Client: The target is cellular retinoic acid-binding protein 1-like, from Enteropneusta: MPNFAGTWMHVKSENFSEYLKANGLNFLLASMMSKASPTLEIHQTGDEFVIRTITTMKTREQQFTVGQAFEEVHWSGGTKQSIAIFEGDKLVIKSVVDPENNPVIERELIGEDETELMMTLRKGDVVAKRYFKKRD

The starting design is a 64-residue minibinder: MNDVDEMSEEELRAMMAYLRRLLEEEAEKLAEERGDPSIIQMVADMTDEDMREVVKEYVYFIKR

The two are predicted to dock like this:
Amino acid sequence: MPNFAGTWMHVKSENFSEYLKANGLNFLLASMMSKASPTLEIHQTGDEFVIRTITTMKTREQQFTVGQAFEEVHWSGGTKQSIAIFEGDKLVIKSVVDPENNPVIERELIGEDETELMMTLRKGDVVAKRYFKKRD
Amino acid sequence: MNDVDEMSEEELRAMMAYLRRLLEEEAEKLAEERGDPSIIQMVADMTDEDMREVVKEYVYFIKR
């Protein structure tokens, strides 16, 4: 099982503005948000994950156990069920209901020493990548 | 629960001000790049209600 634990500094993003627009954000908001450079703190104990996303004004936390559905609150209100699974060495988070029409987030370790984390974000045909490097 | 509903009014107001500033900066860049000054006016016309929605979207998407 890959070990994602650590502190990860944002390096760059590719096509993130298009991913955001595909999710319904207007072009200005998508452009502004696409320039975010968060830090990820990941805690992993077996199948249990805590992922903290740290920005200048806000820290957000996502907690889940692989294979167990968890609730996410959509920005427009309401709740959605998501599930995290491993597809090979990729940690994949997707919607429980109608996954083909909802975003999919993939995380994988890359590089010779697994010192880089690549996120792949999918919405329909739009694919974005975000790259992080381990701080320690 | 909605991530914004967990913020105090003071925290929300600070976030709105911060994000408005980032939007203004981005709008100036895009207006110049596209030759379209109406983009700057889009931000100037945003109400507090509009900014509350921006905060909700921002908080939701930064964790991804």

What is the site like?

Consultant: The target offers a largely hydrophobic helical stretch, including Phe27, Leu28, Leu29, Met32 and Met33, alongside strands and loops bearing Thr55, Lys58, Arg60 and Trp75. The binder meets it mainly with helices 1 and 3. All structures here, and all verdicts on binding, come from computation rather than measurement. Each candidate is compared with the reference, the best design so far.

Client: What does mutating the binder's glutamate 28 to arginine do?

Consultant: Predicted affinity holds steady. Neither side chain makes lasting contact with the target, which probably explains why reversing the charge matters so little. The starting design remains the reference.

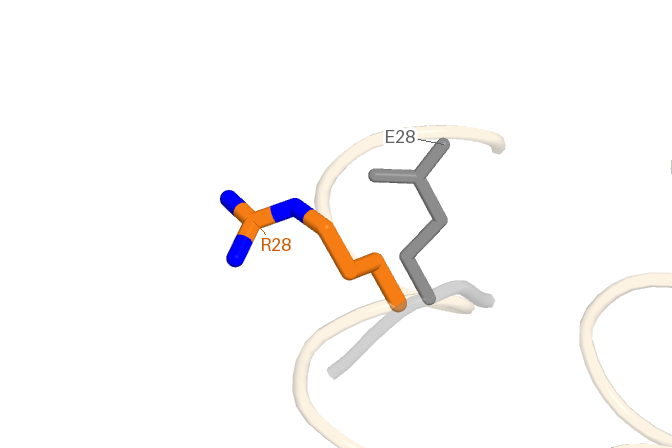
Glutamate 28 to arginine, with no target residue near enough to draw; close-ups show old side chains in gray, new ones in orange and target residues in blue. Here and below, any dashes link polar atoms that lie close in one sampled model; the description keeps to bonds found in a majority of the models.

Client: And phenylalanine 61 to histidine?

Consultant: Predicted affinity decreases sharply. In helix 3, Phe61 nestles among the target's Leu20, Asn23, Leu25, Met33 and Trp75. A smaller, more polar ring plausibly fits less well in these surroundings, but the candidate has no reliable pose to inspect.

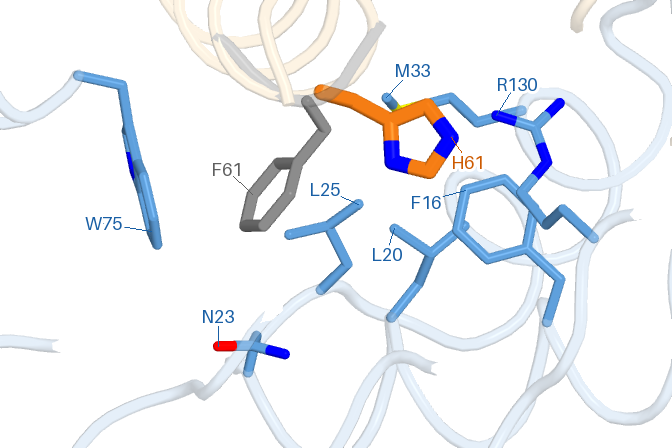
Phenylalanine 61 to histidine, overlaid on the reference pose, with target Leu20, Asn23, Leu25, Met33 and Trp75.

Client: What about lysine 29 to arginine?

Consultant: There is no real change in predicted affinity. This helix 1 position lies near the target's Lys35, and arginine leaves the same pairing of positive charges in place.

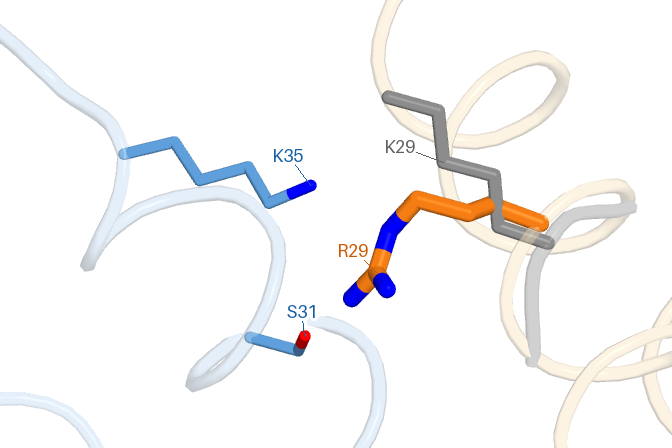
Lysine 29 to arginine, beside target Ser31 and Lys35.

Client: Leucine 30 to proline?

Consultant: That brings a large decrease in predicted affinity, and no dependable pose. Leu30 rests against the target's Phe27. Proline lacks the backbone hydrogen a helix needs, so it probably distorts helix 1 as well as giving up leucine's packing.

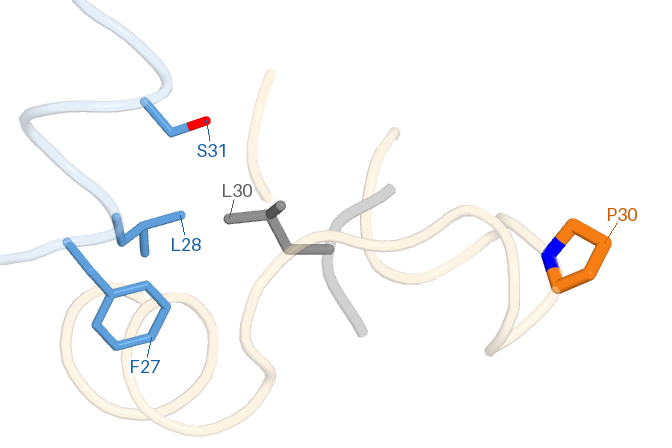
Leucine 30 to proline, overlaid on the reference pose, with target Phe27, Leu28 and Ser31.

Client: Suppose we combine glutamate 6 to glutamine, leucine 22 to isoleucine, leucine 23 to methionine and glutamate 26 to isoleucine.

Consultant: Predicted affinity decreases steeply. Glu6 has no regular target partner, but both leucines touch the target's Met32, and Leu23 also reaches its Leu28 and Leu29. The binder's Glu26 hydrogen-bonds to target Ser31 and forms a salt bridge with Lys35, which isoleucine cannot do. The placement becomes uncertain, and no single mutation can be blamed.

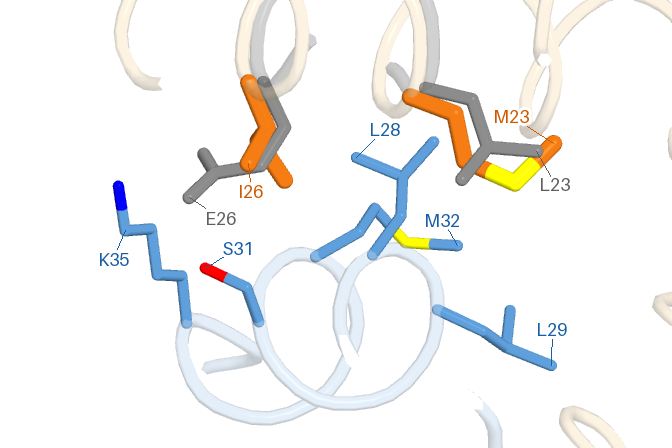
Glutamate 26 to isoleucine and leucine 23 to methionine, overlaid on the reference pose, with target Leu28, Leu29, Ser31, Met32 and Lys35.

Client: How does isoleucine 39 to phenylalanine fare?

Consultant: Predicted affinity decreases a great deal. Both side chains contact the target's Phe27 from helix 2, while the binder's Met42 moves from that ring to target Leu28. The added bulk may disturb local packing, though the contacts hardly explain so large a loss.

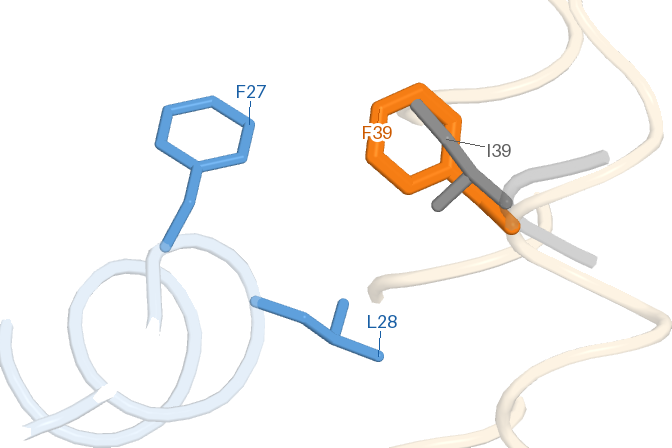
Isoleucine 39 to phenylalanine, near target Phe27 and Leu28.

Client: Take tyrosine 18 to proline, leucine 19 to phenylalanine, arginine 34 to lysine and phenylalanine 61 to aspartate together.

Consultant: The decrease in predicted affinity is large, with no trustworthy pose. In the reference, Tyr18 lies against target Thr56 and Met57, Leu19 grazes Met32, and Arg34 leans on Phe27. A proline within helix 1 and a charge in Phe61's oily niche are both plausible causes.

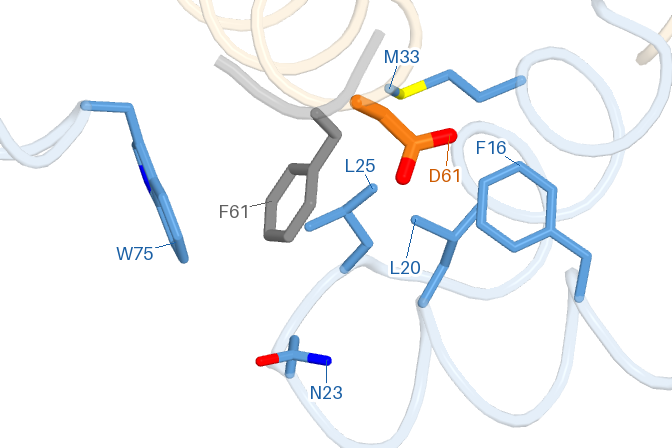
Phenylalanine 61 to aspartate, overlaid on the reference pose, with target Leu20, Leu25, Met33 and Trp75.

Client: What of glutamate 26 to aspartate, leucine 30 to threonine, arginine 34 to asparagine and arginine 64 to histidine?

Consultant: Predicted affinity decreases heavily, and the binder cannot be placed with confidence. Shorter side chains may fall short of the target's Lys35 from position 26, and of its Phe27 from positions 30 and 34. The binder's terminal Arg64 also forms a salt bridge with target Glu72, which mostly neutral histidine would struggle to keep. These effects cannot be separated.

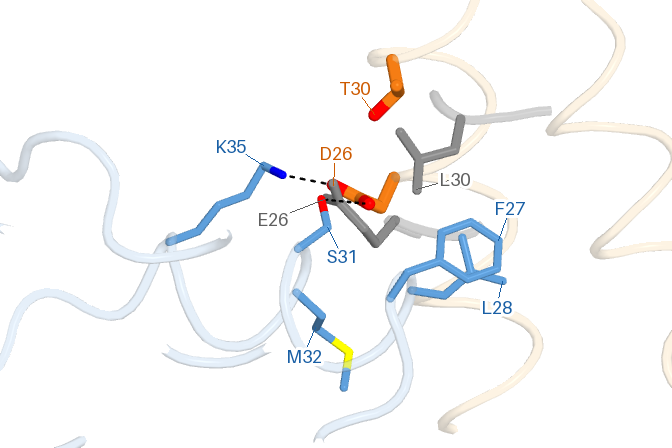
Glutamate 26 to aspartate and leucine 30 to threonine, with target Phe27, Leu28, Ser31, Met32 and Lys35.

Client: And glutamate 26 to threonine alone?

Consultant: Predicted affinity decreases. Threonine still touches the target's Leu28, Ser31 and Met32, but loses the hydrogen bond to Ser31 and the salt bridge to Lys35. The binder's Ala27 also parts from target Leu28. This suggests that glutamate's reach and charge add something beyond packing.

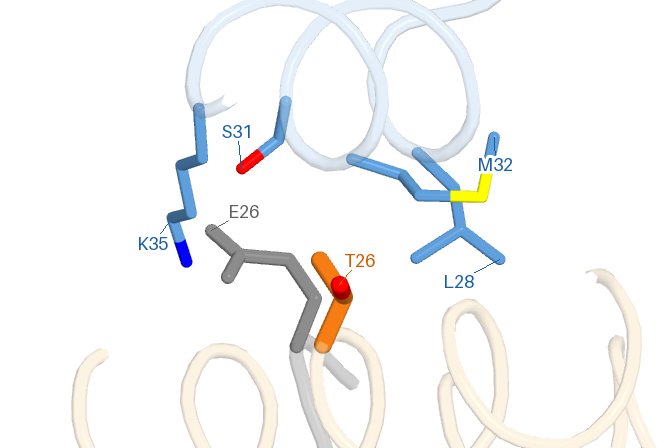
Glutamate 26 to threonine, with target Leu28, Ser31, Met32 and Lys35.

Client: What happens with asparagine 2 to serine, glutamate 57 to aspartate, tyrosine 58 to isoleucine and lysine 63 to arginine?

Consultant: Predicted affinity decreases markedly, and the pose shifts. Ser2 loses asparagine's faint contacts, Asp57 no longer reaches the target's Trp75, and Arg63 only brushes its Arg60. Ile58 keeps target Met33 and adds Leu29, but the binder's Asp3 loses its salt bridge to target Arg60. The damage appears spread across the interface.

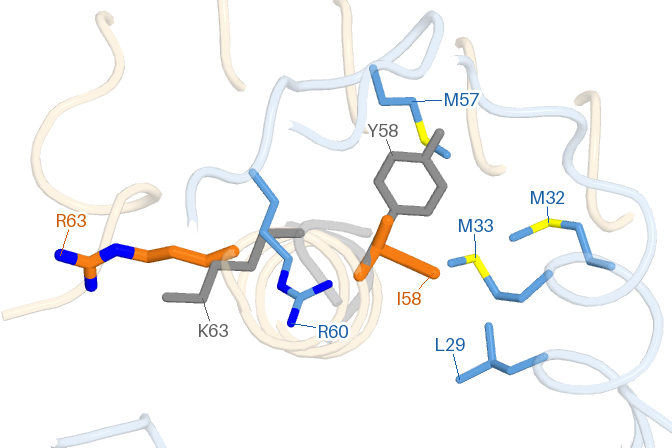
Lysine 63 to arginine and tyrosine 58 to isoleucine, with the old binder overlaid on the new pose, near target Leu29, Met33 and Arg60.

Client: Alanine 27 to isoleucine?

Consultant: A large decrease in predicted affinity follows. Ala27 sits in helix 1 against the target's Leu28, and there may be no room for a branched side chain. Without a credible pose, crowding remains an inference.

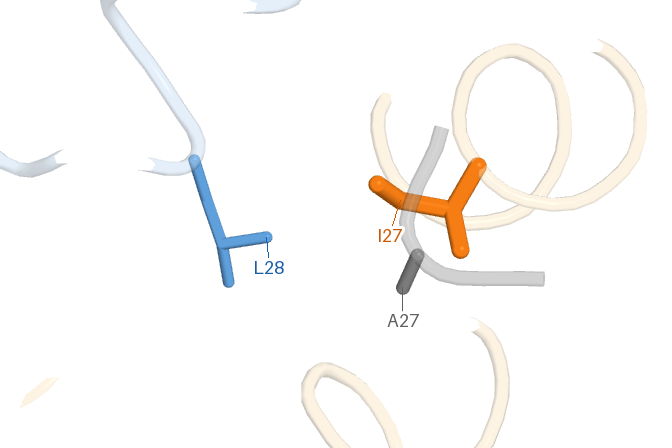
Alanine 27 to isoleucine, beside target Leu28.

Client: Methionine 1 to alanine?

Consultant: Predicted affinity is essentially unchanged. Either residue, at the binder's tip, only skims the target's Val73. The reference is still the starting design.

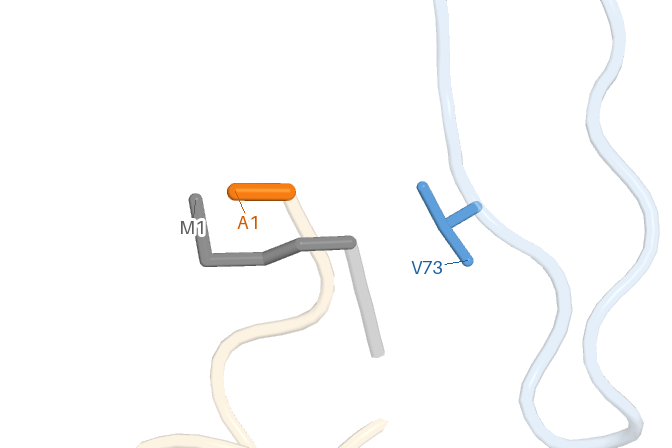
Methionine 1 to alanine, beside target Val73.

Client: How about aspartate 3 to glutamate, methionine 42 to arginine, glutamate 57 to leucine and phenylalanine 61 to histidine?

Consultant: Predicted affinity increases, and this candidate becomes the reference with all four mutations. Glu3 keeps the salt bridge to the target's Arg60, while Arg42 has looser contact with its Phe27 than methionine had. Leu57 packs against target Leu25, Met33 and Trp75, and His61 keeps to Leu20 and Asn23.

Client: Why does histidine 61 behave differently here?

Consultant: Leu57 covers the hydrophobic residues that Phe61 used to touch and histidine leaves, so the pair may share the job. Elsewhere, the binder's Tyr18 gains a hydrogen bond to target Thr56, and its Leu30 reaches target Leu28. No mutation can take sole credit.

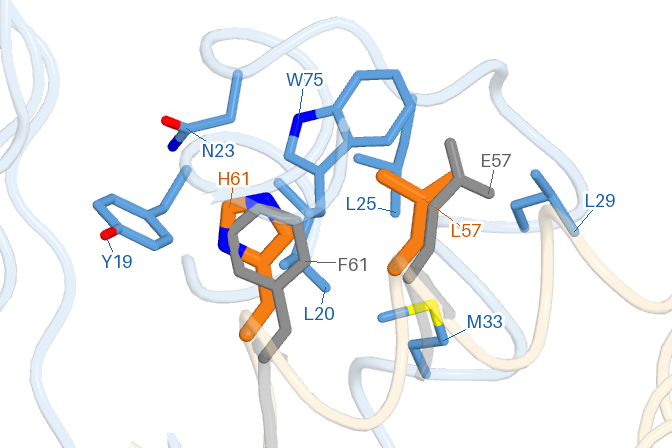
Phenylalanine 61 to histidine and glutamate 57 to leucine, with target Leu20, Asn23, Leu25, Met33 and Trp75.

Client: On that reference, what does glutamate 11 to asparagine do?

Consultant: Predicted affinity stays about level, so the reference stands. Glu11, in helix 1, has a salt bridge to the target's Lys58 that asparagine gives up. That pairing seems dispensable, as exposed salt bridges often are.

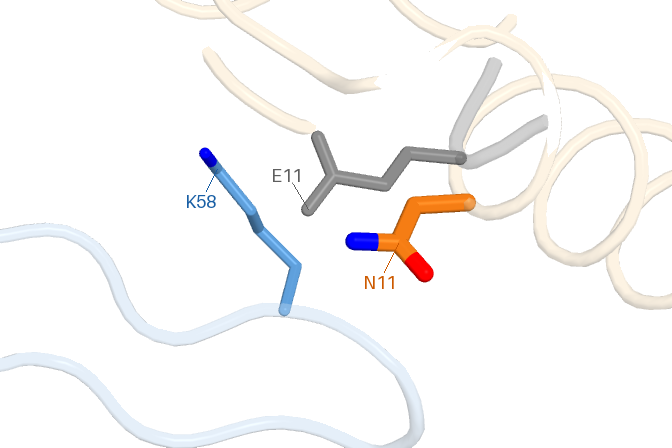
Glutamate 11 to asparagine, near target Lys58.

Client: Asparagine 2 to leucine?

Consultant: It makes little difference to predicted affinity and is not carried forward. Leucine keeps the contact with the target's Val73 and adds Trp75, while the binder's Glu11 loses its salt bridge. Extra packing from this terminal loop apparently brings no net benefit.

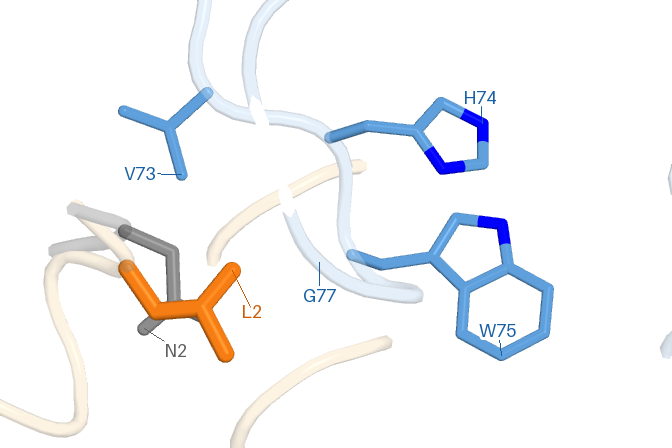
Asparagine 2 to leucine, with target Val73, His74 and Trp75.

Client: Alanine 27 to glycine?

Consultant: Predicted affinity is preserved, and the reference keeps alanine. In this background both residues only graze the target's Leu28. Set beside the isoleucine result, this suggests the position mainly needs to stay small.

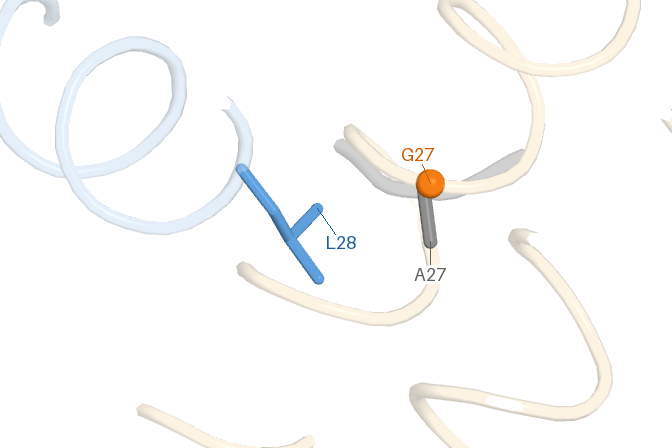
Alanine 27 to glycine, beside target Leu28.

Client: Lysine 63 to leucine?

Consultant: Predicted affinity increases, making this the new reference. Lys63, just past helix 3, lies against the target's Thr53, Thr55 and Arg60, and hydrogen-bonds to Thr55 and the backbone of Lys58. Leucine gives up those bonds but keeps the packing, extends it to Lys58, and retains a backbone hydrogen bond to Arg60. It probably suits the threonine methyl groups and the nonpolar stems of those basic residues, while removing a positive charge from beside them.

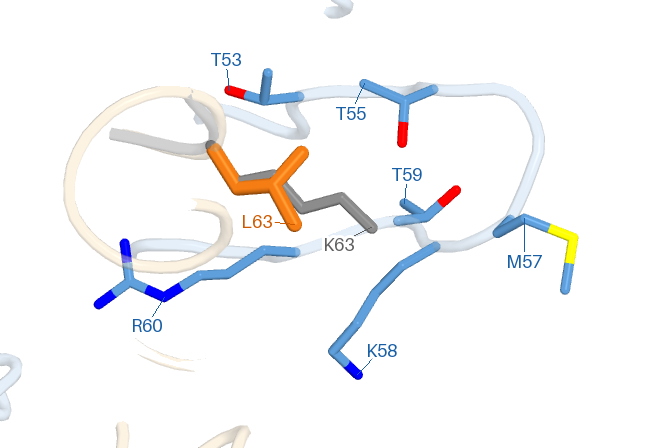
Lysine 63 to leucine, with target Thr53, Thr55, Lys58 and Arg60.

Client: What about asparagine 2 to tyrosine, glutamate 26 to arginine, tyrosine 58 to glutamate and leucine 63 to phenylalanine?

Consultant: Predicted affinity decreases drastically, leaving no reliable pose. Arg26 would face the target's Lys35 with a like charge, and Glu58 would put a charge where tyrosine meets its Met33. Larger rings at binder positions 2 and 63 might also crowd the interface. Any of these could contribute.

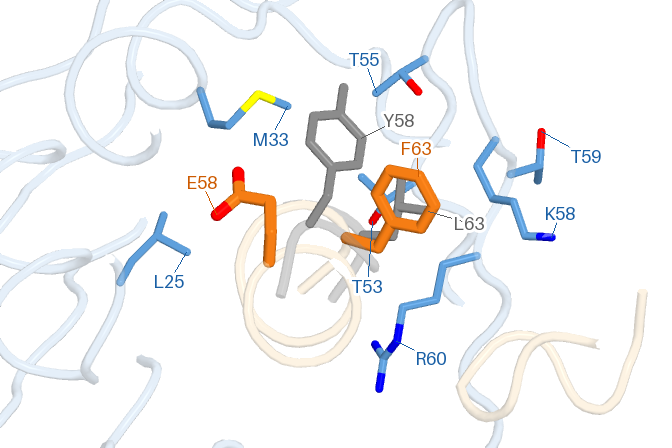
Leucine 63 to phenylalanine and tyrosine 58 to glutamate, with target Met33, Thr53, Thr55, Lys58 and Arg60.

Client: And tyrosine 18 to histidine, arginine 34 to methionine, valine 54 to phenylalanine and leucine 63 to aspartate?

Consultant: There is a clear decrease in predicted affinity. His18 keeps the target's Met57 but loses Thr56, and Met34 lets go of its Phe27. Phe54 adds target Asn26 to valine's contact with Leu29. Asp63 forms a salt bridge with target Arg60 but no longer packs against Thr55 or Lys58. Lost packing may outweigh the new charge pair, though the mutations are not separated.

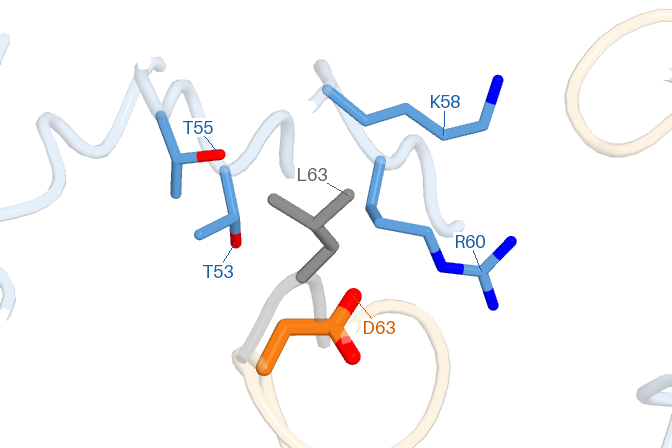
Leucine 63 to aspartate, with target Thr53, Thr55, Lys58 and Arg60.

Client: Which design comes out best overall?

Consultant: The one combining aspartate 3 to glutamate, methionine 42 to arginine, glutamate 57 to leucine, phenylalanine 61 to histidine and lysine 63 to leucine. Its predicted affinity is far above the starting design's, and its interface is modelled with confidence.

Its sequence is: MNEVDEMSEEELRAMMAYLRRLLEEEAEKLAEERGDPSIIQRVADMTDEDMREVVKLYVYHILR

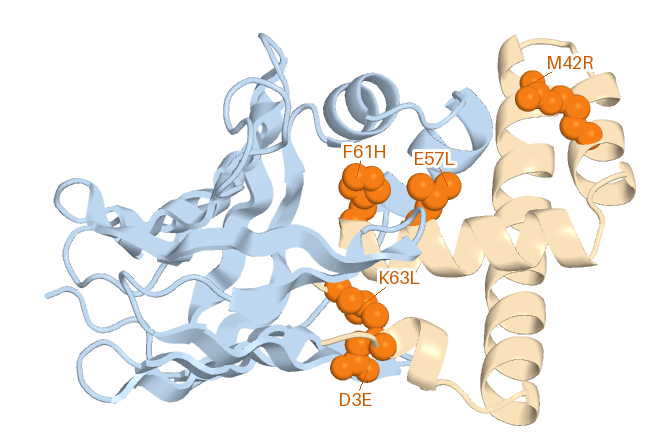
The whole final complex, with the target pale blue, the binder pale orange and side chains that differ from the start as orange spheres.

Client: So what does this target want from a binder?

Consultant: The predictions favor close hydrophobic coverage of its helical stretch. In helix 1, the binder's Leu22, Leu23 and Leu30 cover target Phe27, Leu28, Leu29 and Met32, with Arg34 and helix 2's Ile39 also meeting Phe27. Position 26 suits a long acidic side chain that reaches target Ser31 and Lys35, and position 27 a small one.

In helix 3, the binder's Leu57, Tyr58, Tyr60 and Ile62 cover the area around target Leu25, Met33 and Trp75. Histidine at 61 is favored only with its companion mutations, plausibly because of Leu57. Leucine suits position 63, against target Thr53, Thr55, Lys58 and Arg60, and Arg64 pairs with target Glu72.

The predictions argue against proline in helix 1, extra bulk at 27 or 39, and giving up glutamate at 26. Charges facing the hydrophobic patch also look risky, though that evidence comes from combined mutations. The substitutions tried singly at binder positions 1, 2, 11, 28 and 29 make little predicted difference.